# Reading a nanobody interface, one side chain at a time

The starting design is a 124-residue nanobody set against a START-like domain-containing protein from Bacteroidales. Its CDR3 loop lies across the target's strands and helices, while CDR2 and part of the framework meet the surface nearby.

Target sequence: MNKEKFVAEYELKSVSPALLWPYIGTKNGLADWFADDVQSDGKLFTFYWNKSSQQAHQVAMRTGLYIRFHWLDDEEEKSFFELRITTSELTGYTMLMVTDFAYPDEMDDSRDLWDHQIETLRRKLGV

Starting nanobody: QVQLVESGGGLVQAGGSLRLSCAASGFTVSTHSMAWFRRAPGKEREFVAAIRRVGGDTYYTDSVKGRFTISRDHAKNTVSLQMNSLRPEDTAVYYCARLRGGSALSLELFYDYWGQGTRVTVSA

Here is the predicted structure of the unmutated complex.
Amino acid sequence: MNKEKFVAEYELKSVSPALLWPYIGTKNGLADWFADDVQSDGKLFTFYWNKSSQQAHQVAMRTGLYIRFHWLDDEEEKSFFELRITTSELTGYTMLMVTDFAYPDEMDDSRDLWDHQIETLRRKLGV
Amino acid sequence: QVQLVESGGGLVQAGGSLRLSCAASGFTVSTHSMAWFRRAPGKEREFVAAIRRVGGDTYYTDSVKGRFTISRDHAKNTVSLQMNSLRPEDTAVYYCARLRGGSALSLELFYDYWGQGTRVTVSA
């Protein structure tokens, strides 16, 4: 059984791409919503929740647009999660596009977990 | 209905060993990634070890690497934590948990079922 890619899109009406980028593309910004603390050494990121930590490699990035991580302990070597800023063609609102991988029978739960984490980001941004 | 029941906790002197067991019912342990967390008195619960559903790769928090071993037994439908070279700072209630989804093993939010915990006390 292999993990499958999925996308979850989140509309952020009152947030510009320039305001959003520091929250998804920097260790300090990610520490405001995604984890309790974030440290980095080059492309090696360490995310902390309470006293526990988990490491990921930053495998790709384009400043102002997206950042992609691979969890070092993920059994699927080709897996990643990605945070990408887009703009809705229909409304012009800023969109946060999350790409992740999950087993098919965990797909709905994985989407719900991202919904939870993105709600923390919304509260931080005031939206 | 999913249940996780831990056992094997107790009092042990520093340098000693204990083996914790987590009996699962309502699902097969091999179909989910499984983990052990612990909560020391006055502290928040922290990740200890995990075993992945596919491939059986194991992961440990830094403070227990080389001393603790997580394993599962499909025939008994259990997950175990062998704890060697115990230290007073390992004193905690240990919880077995089942991963609901997501890739981060150390985030409590990603676990949907938890056991009641088993107490481990390591005396100096």
């Amino acid at each position: 059984m292999n993990k499958e890619k999925f996308v979850a899109e989140y509309e952020l009406k009152s947030v510009s791409p320039a305001l959003l980028w520091p929250y998804i593309g920097t260790k300090n910004g990610l520490a405001d919503w995604f984890a309790d603390d974030v440290q980095s050494d080059g492309k090696l990121f360490t995310f902390y929740w309470n006293k526990s930590s988990q490491q990921a490699h930053q495998v790709a990035m384009r400043t102002g647009l997206y950042i992609r991580f691979h969890w070092l302990d993920d059994e699927e070597e080709k897996s990643f999660f990605e945070l990408r800023i887009t703009t809705s063609e229909l409304t012009g609102y800023t969109m946060l596009m999350v790409t992740d991988f999950a087993y098919p029978d965990e797909m709905d739960d994985s989407r719900d977990l991202w919904d939870h984490q993105i709600e923390t980001l919304r509260r931080k941004l005031g939206v | 209905q999913v249940q996780l029941v831990e056992s094997g906790g107790g009092l042990v002197q520093a340098g000693g060993s204990l083996r914790l067991s987590c009996a699962a019912s309502g699902f097969t342990v091999s179909t989910h990634s499984m983990a052990w967390f612990r909560r020391a008195p006055g502290k928040e619960r922290e990740f200890v070890a995990a075993i992945r559903r596919v491939g059986g790769d194991t992961y440990y928090t830094d403070s227990v690497k080389g001393r603790f071993t997580i394993s599962r037994d499909h025939a008994k439908n259990t997950v175990s934590l062998q704890m060697n070279s115990l230290r007073p700072e390992d004193t905690a209630v240990y919880y077995c948990a089942r991963l609901r989804g997501g890739s981060a093993l150390s985030l409590e939010l990603f676990y949907d079922y938890w056991g009641q915990g088993t107490r481990v006390t390591v005396s100096a």

Numbering runs sequentially along each chain, with no antibody scheme. In CDR2, Arg52 and Arg53 face acidic target residues. CDR3 rests on the target's Trp49, Trp71 and Leu113, and the framework backbone hydrogen-bonds to the target's Asn50 and Ser52.

All structures and binding outcomes here are computed rather than measured. Each trial makes one mutation in the best nanobody so far, called the reference, and is compared with it.

## 1. Asp57Thr

The thing to know about Asp57Thr is that it strengthens the predicted interaction with the target. The CDR2 aspartate has no steady partner, whereas threonine hydrogen-bonds to the target's Glu75. Trading a negative charge for a hydroxyl beside an acidic residue plausibly outweighs the losses elsewhere, including the salt bridge from the binder's Arg52 to that same glutamate. Thr57 carries forward.

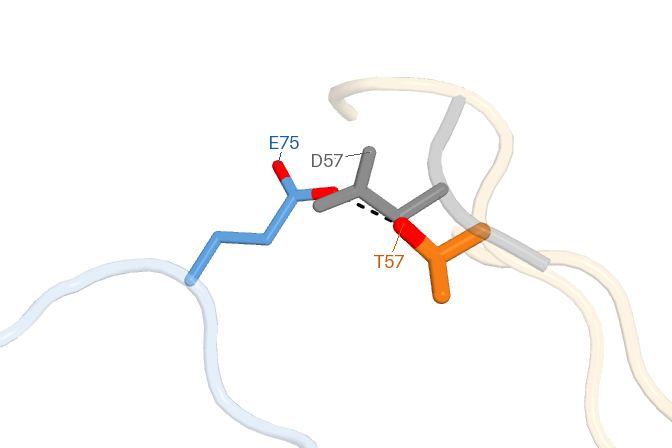
Asp57Thr beside the target's Glu75, with the old side chain in gray, the new one in orange and the target in blue. In every panel, a dashed line is a polar contact in that particular model; a bond that most other predictions lack is treated as absent in the text.

## 2. Leu109Glu

The computed binding call for Leu109Glu is a loss. This CDR3 leucine lies against Leu113 and His116 on a target helix, and with glutamate the nanobody cannot be placed reliably. A carboxylate is probably costly to bury against a leucine, so Leu109 stays.

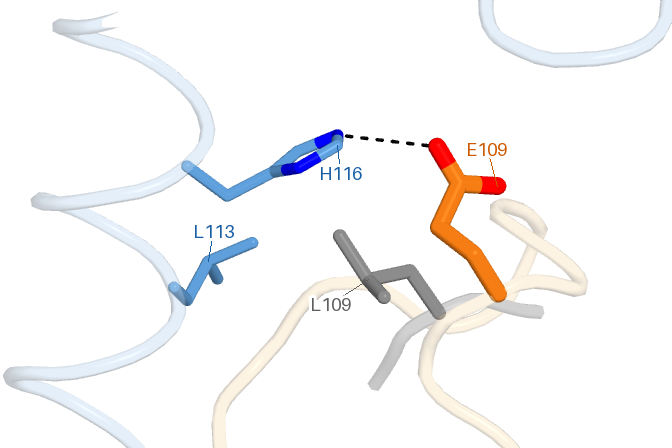
Leu109Glu with the target's Leu113 and His116.

## 3. Leu107Arg

With Leu107Arg, the nanobody is predicted to rank far above the reference. Leucine at this CDR3 position touches the target's Trp49. Arginine keeps that contact and also reaches the target's Gln117, packing against it and forming a hydrogen bond.

Its hydrocarbon stem seems to do leucine's job while its polar tip finds an extra partner. Among other shifts, the binder's Arg52 regains its salt bridge to the target's Glu75. Arg107 joins Thr57 in the reference.

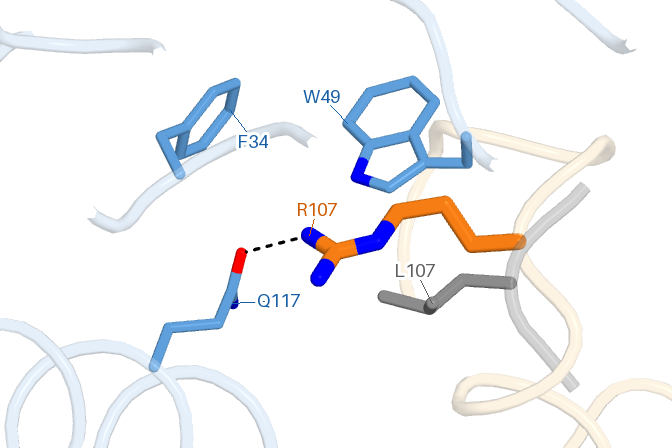
Leu107Arg among the target's Phe34, Trp49 and Gln117.

## 4. Ala104Asn

Summed up in a word, the prediction for Ala104Asn is worse. In the current reference, this CDR3 alanine nestles against the target's Trp49 and Trp71. Asparagine keeps only Trp49, and the binder's Tyr59 and Ser106 lose contacts with the target's Gln54. A larger, polar group may fit poorly against the aromatic rings and nudge the loop aside. Ala104 is kept.

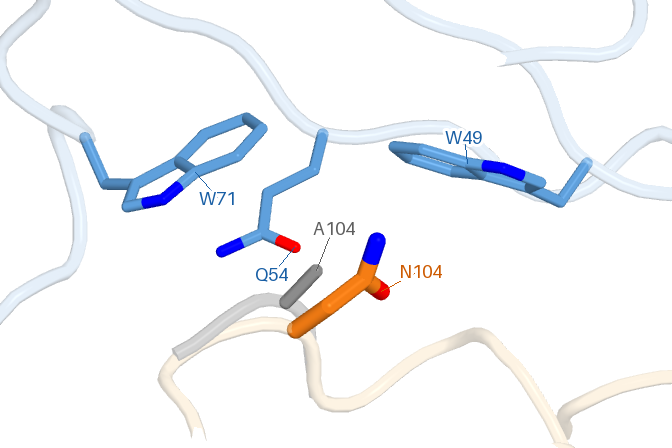
Ala104Asn with the target's Trp49, Gln54 and Trp71.

## 5. Val54Ile

Val54Ile renders the nanobody less potent in predicted binding. Both side chains reach from CDR2 to the target's Tyr103, so the direct contact does not explain the drop. The extra bulk may disturb the binder's Arg52, which stops packing against the target's Asp73 and comes near the positive charge of the target's Lys3. Valine remains.

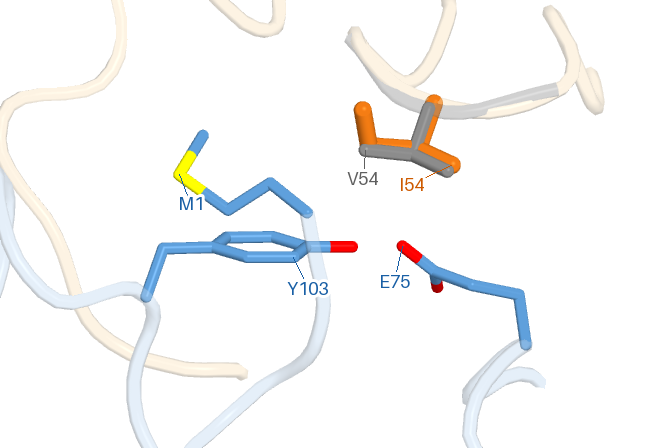
Val54Ile near the target's Met1, Glu75 and Tyr103.

## 6. Arg107Met

Modelled binding under Arg107Met is severely impaired. Methionine still leans on the target's Trp49 but gives up arginine's packing and hydrogen bond with the target's Gln117. Next door, the binder's Ser106 loses some of its hold on the target's Gln54. A long, greasy side chain is apparently not enough here, and the reference keeps arginine.

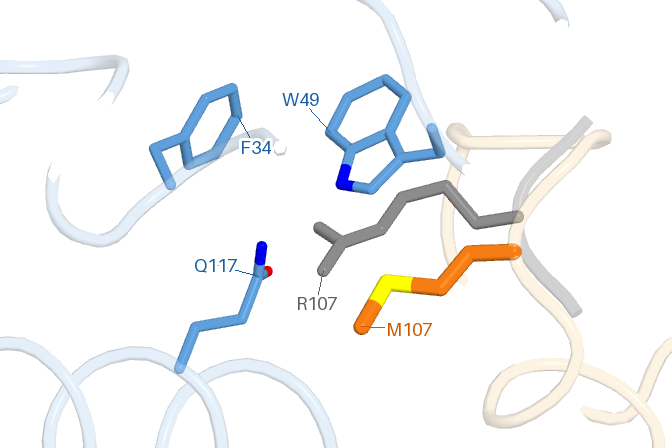
Arg107Met with the target's Phe34, Trp49 and Gln117.

## 7. Arg53Trp

The thing to know about Arg53Trp is that it greatly weakens the predicted interaction. This CDR2 arginine rests on the target's Tyr103 and forms salt bridges with its Asp105 and Glu106. The tryptophan variant has no dependable pose, leaving its contacts unknown, but a bulky neutral ring cannot replace that charge pairing. This is the likely problem, and Arg53 stays.

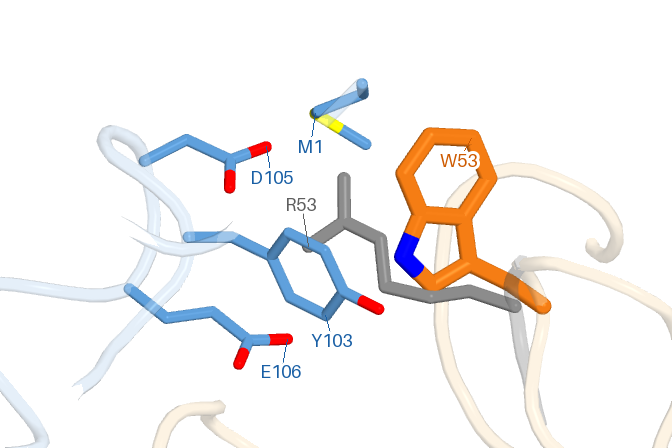
Arg53Trp laid onto the reference's pose, beside the target's Met1, Tyr103, Asp105 and Glu106.

## 8. Ser106Gln

The computed binding call for Ser106Gln is a loss. This CDR3 serine hydrogen-bonds to the target's Gln54 through both backbone and side chain. Glutamine instead spreads along the target's Ser52, Ser53 and Gln54 and bonds to the Ser53 backbone, while the binder's Tyr59 loses its own bond there. The long, flexible side chain may be displacing a useful neighbour. The reference is unchanged.

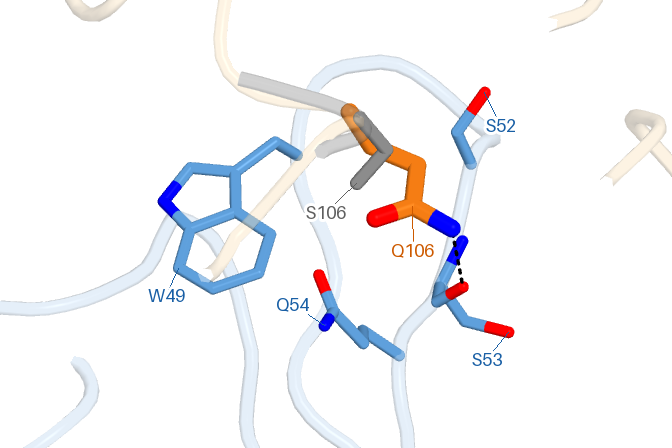
Ser106Gln alongside the target's Trp49, Ser52, Ser53 and Gln54.

## 9. Val54Leu

With Val54Leu, the nanobody is expected to rank below the reference. Like isoleucine, leucine preserves the contact with the target's Tyr103, and the binder's Arg52 again approaches the target's Lys3. The contacts offer no firm cause, but both results suggest little room for anything larger than valine, which is retained.

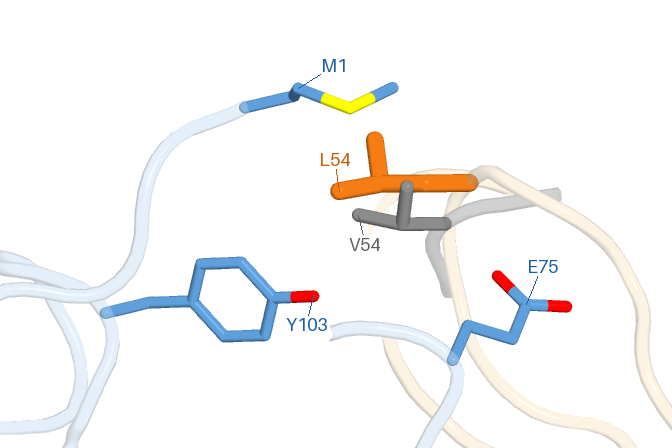
Val54Leu near the target's Met1, Glu75 and Tyr103.

## 10. Arg100Lys

In a word, the prediction for Arg100Lys is worse. Either residue packs from CDR3 against the target's Asp109 and Leu113, but only arginine forms salt bridges with the target's Asp109 and Asp112. Since the charge is unchanged, geometry probably matters: arginine's broad, forked tip can span neighbouring carboxylates more readily than lysine's amine. Arg100 stays.

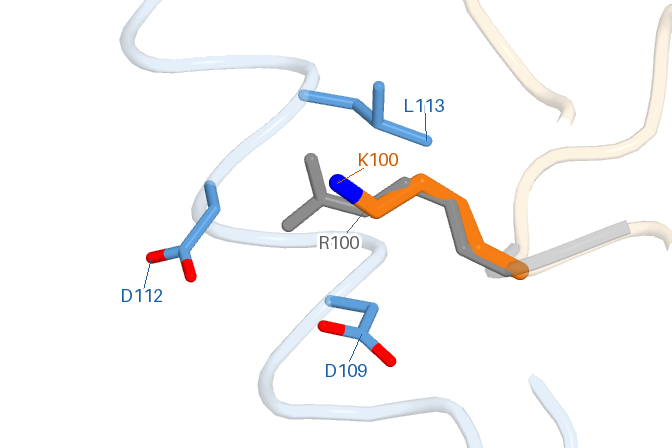
Arg100Lys facing the target's Asp109, Asp112 and Leu113.

## 11. Arg52His

Arg52His makes the nanobody a far weaker binder in the prediction. This CDR2 arginine pairs with the target's Asp73 and Glu75 and hydrogen-bonds to the Asp73 backbone. With histidine, no convincing arrangement of the complex emerges. Shorter and mostly uncharged, it seems ill suited to this acidic loop, and the mutation is dropped.

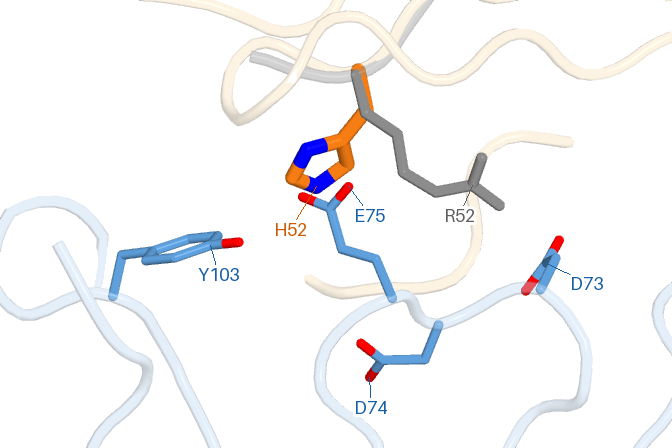
Arg52His with the target's Asp73, Asp74, Glu75 and Tyr103.

## 12. Phe110Pro

Predicted binding under Phe110Pro is badly impaired. The CDR3 phenylalanine covers the target's Leu113 and Gln117, whereas the proline variant's placement is uncertain. Proline both removes a broad packing surface and constrains the backbone, and either could be responsible. The reference keeps Phe110.

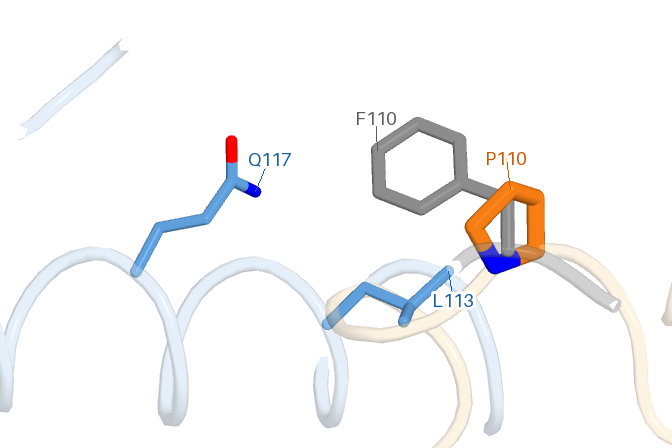
Phe110Pro laid onto the reference's pose, next to the target's Leu113 and Gln117.

## 13. Arg107Ser

The thing to know about Arg107Ser is that it sharply weakens the modelled interaction. Serine still touches the target's Trp49 but, like leucine and methionine, misses the target's Gln117. Being polar apparently does little without the length to reach that partner, so arginine remains.

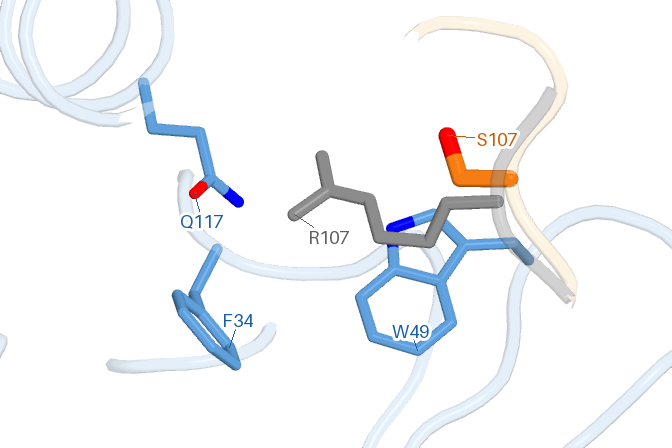
Arg107Ser with the target's Phe34, Trp49 and Gln117.

## 14. Gly101Arg

The computed binding call for Gly101Arg is a large loss. This CDR3 glycine only grazes the target's Glu106, Ser110 and Leu113, and the arginine variant settles into no trustworthy pose. Despite the acidic residues nearby, there may be no space for a large side chain, or the loop may need glycine's backbone freedom. Gly101 is kept.

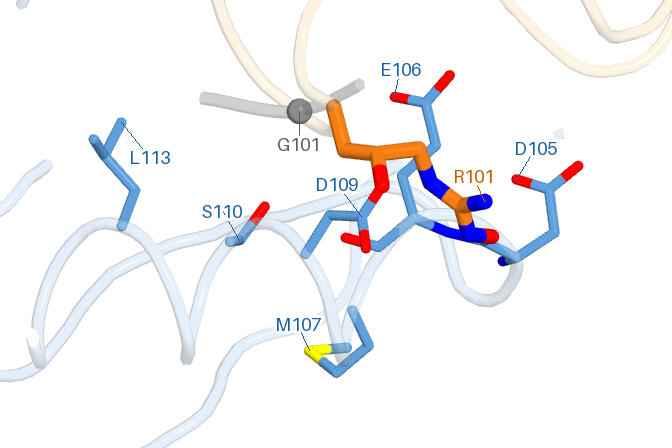
Gly101Arg beside the target's Asp105, Glu106, Met107, Asp109, Ser110 and Leu113.

## 15. Ser106Pro

With Ser106Pro, the nanobody is predicted to rank far above the reference. Proline gives up serine's hydrogen bonds to the target's Gln54 but sits against the target's Trp49, Ser52 and Gln54. New hydrogen bonds link the binder's Thr61 to the target's Ser52 and the binder's Arg107 to the target's Phe34 backbone, although the binder's Gly102 and Ser103 lose others.

Glutamine also broadened the packing here and fared worse, so the gain may come from proline's compact fit against Trp49 or from its stiffening of the loop. Pro106 carries forward.

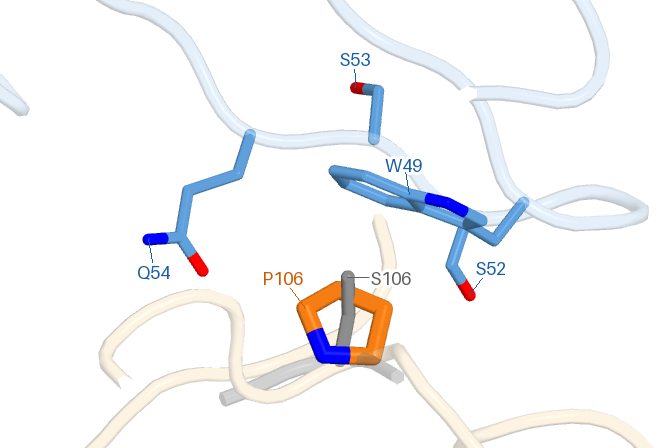
Ser106Pro alongside the target's Trp49, Ser52, Ser53 and Gln54.

## The resulting design

The best variant overall is Asp57Thr + Ser106Pro + Leu107Arg, predicted to bind far better than the starting nanobody.

Final sequence: QVQLVESGGGLVQAGGSLRLSCAASGFTVSTHSMAWFRRAPGKEREFVAAIRRVGGTTYYTDSVKGRFTISRDHAKNTVSLQMNSLRPEDTAVYYCARLRGGSALPRELFYDYWGQGTRVTVSA

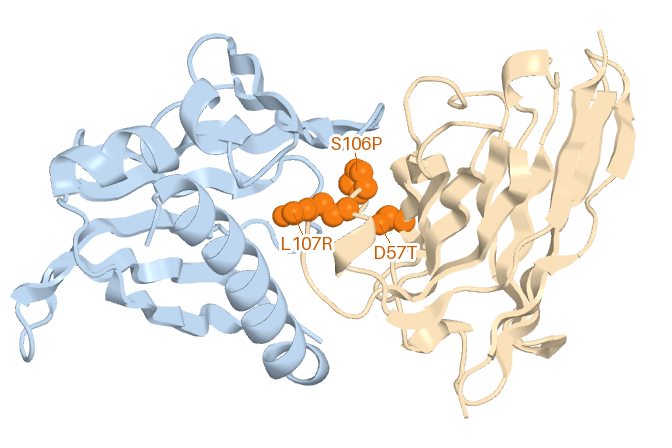
The whole final complex, with the target in pale blue, the binder in pale orange and the side chains changed by Asp57Thr + Ser106Pro + Leu107Arg as orange spheres.

## What this target wants from a binder

The predictions favor arginines at binder positions 52, 53 and 100, facing the target's acidic patches at Asp73, Asp105/Glu106 and Asp109/Asp112 respectively. At binder position 57, near the target's Glu75, they prefer neutral threonine to aspartate.

Around the target's Trp49, they favor a CDR3 with a small alanine at 104, a compact proline at 106 and an arginine at 107 long enough to hydrogen-bond to the target's Gln117. The binder's Leu109 and Phe110 supply hydrophobic cover for the target's Leu113.

The modelled results argue against extra bulk at binder positions 54, 101 and 104, glutamine at 106, a negative charge at 109 and proline at 110. They also discourage replacing the arginines at 52, 53, 100 and 107: at position 100, even lysine falls short.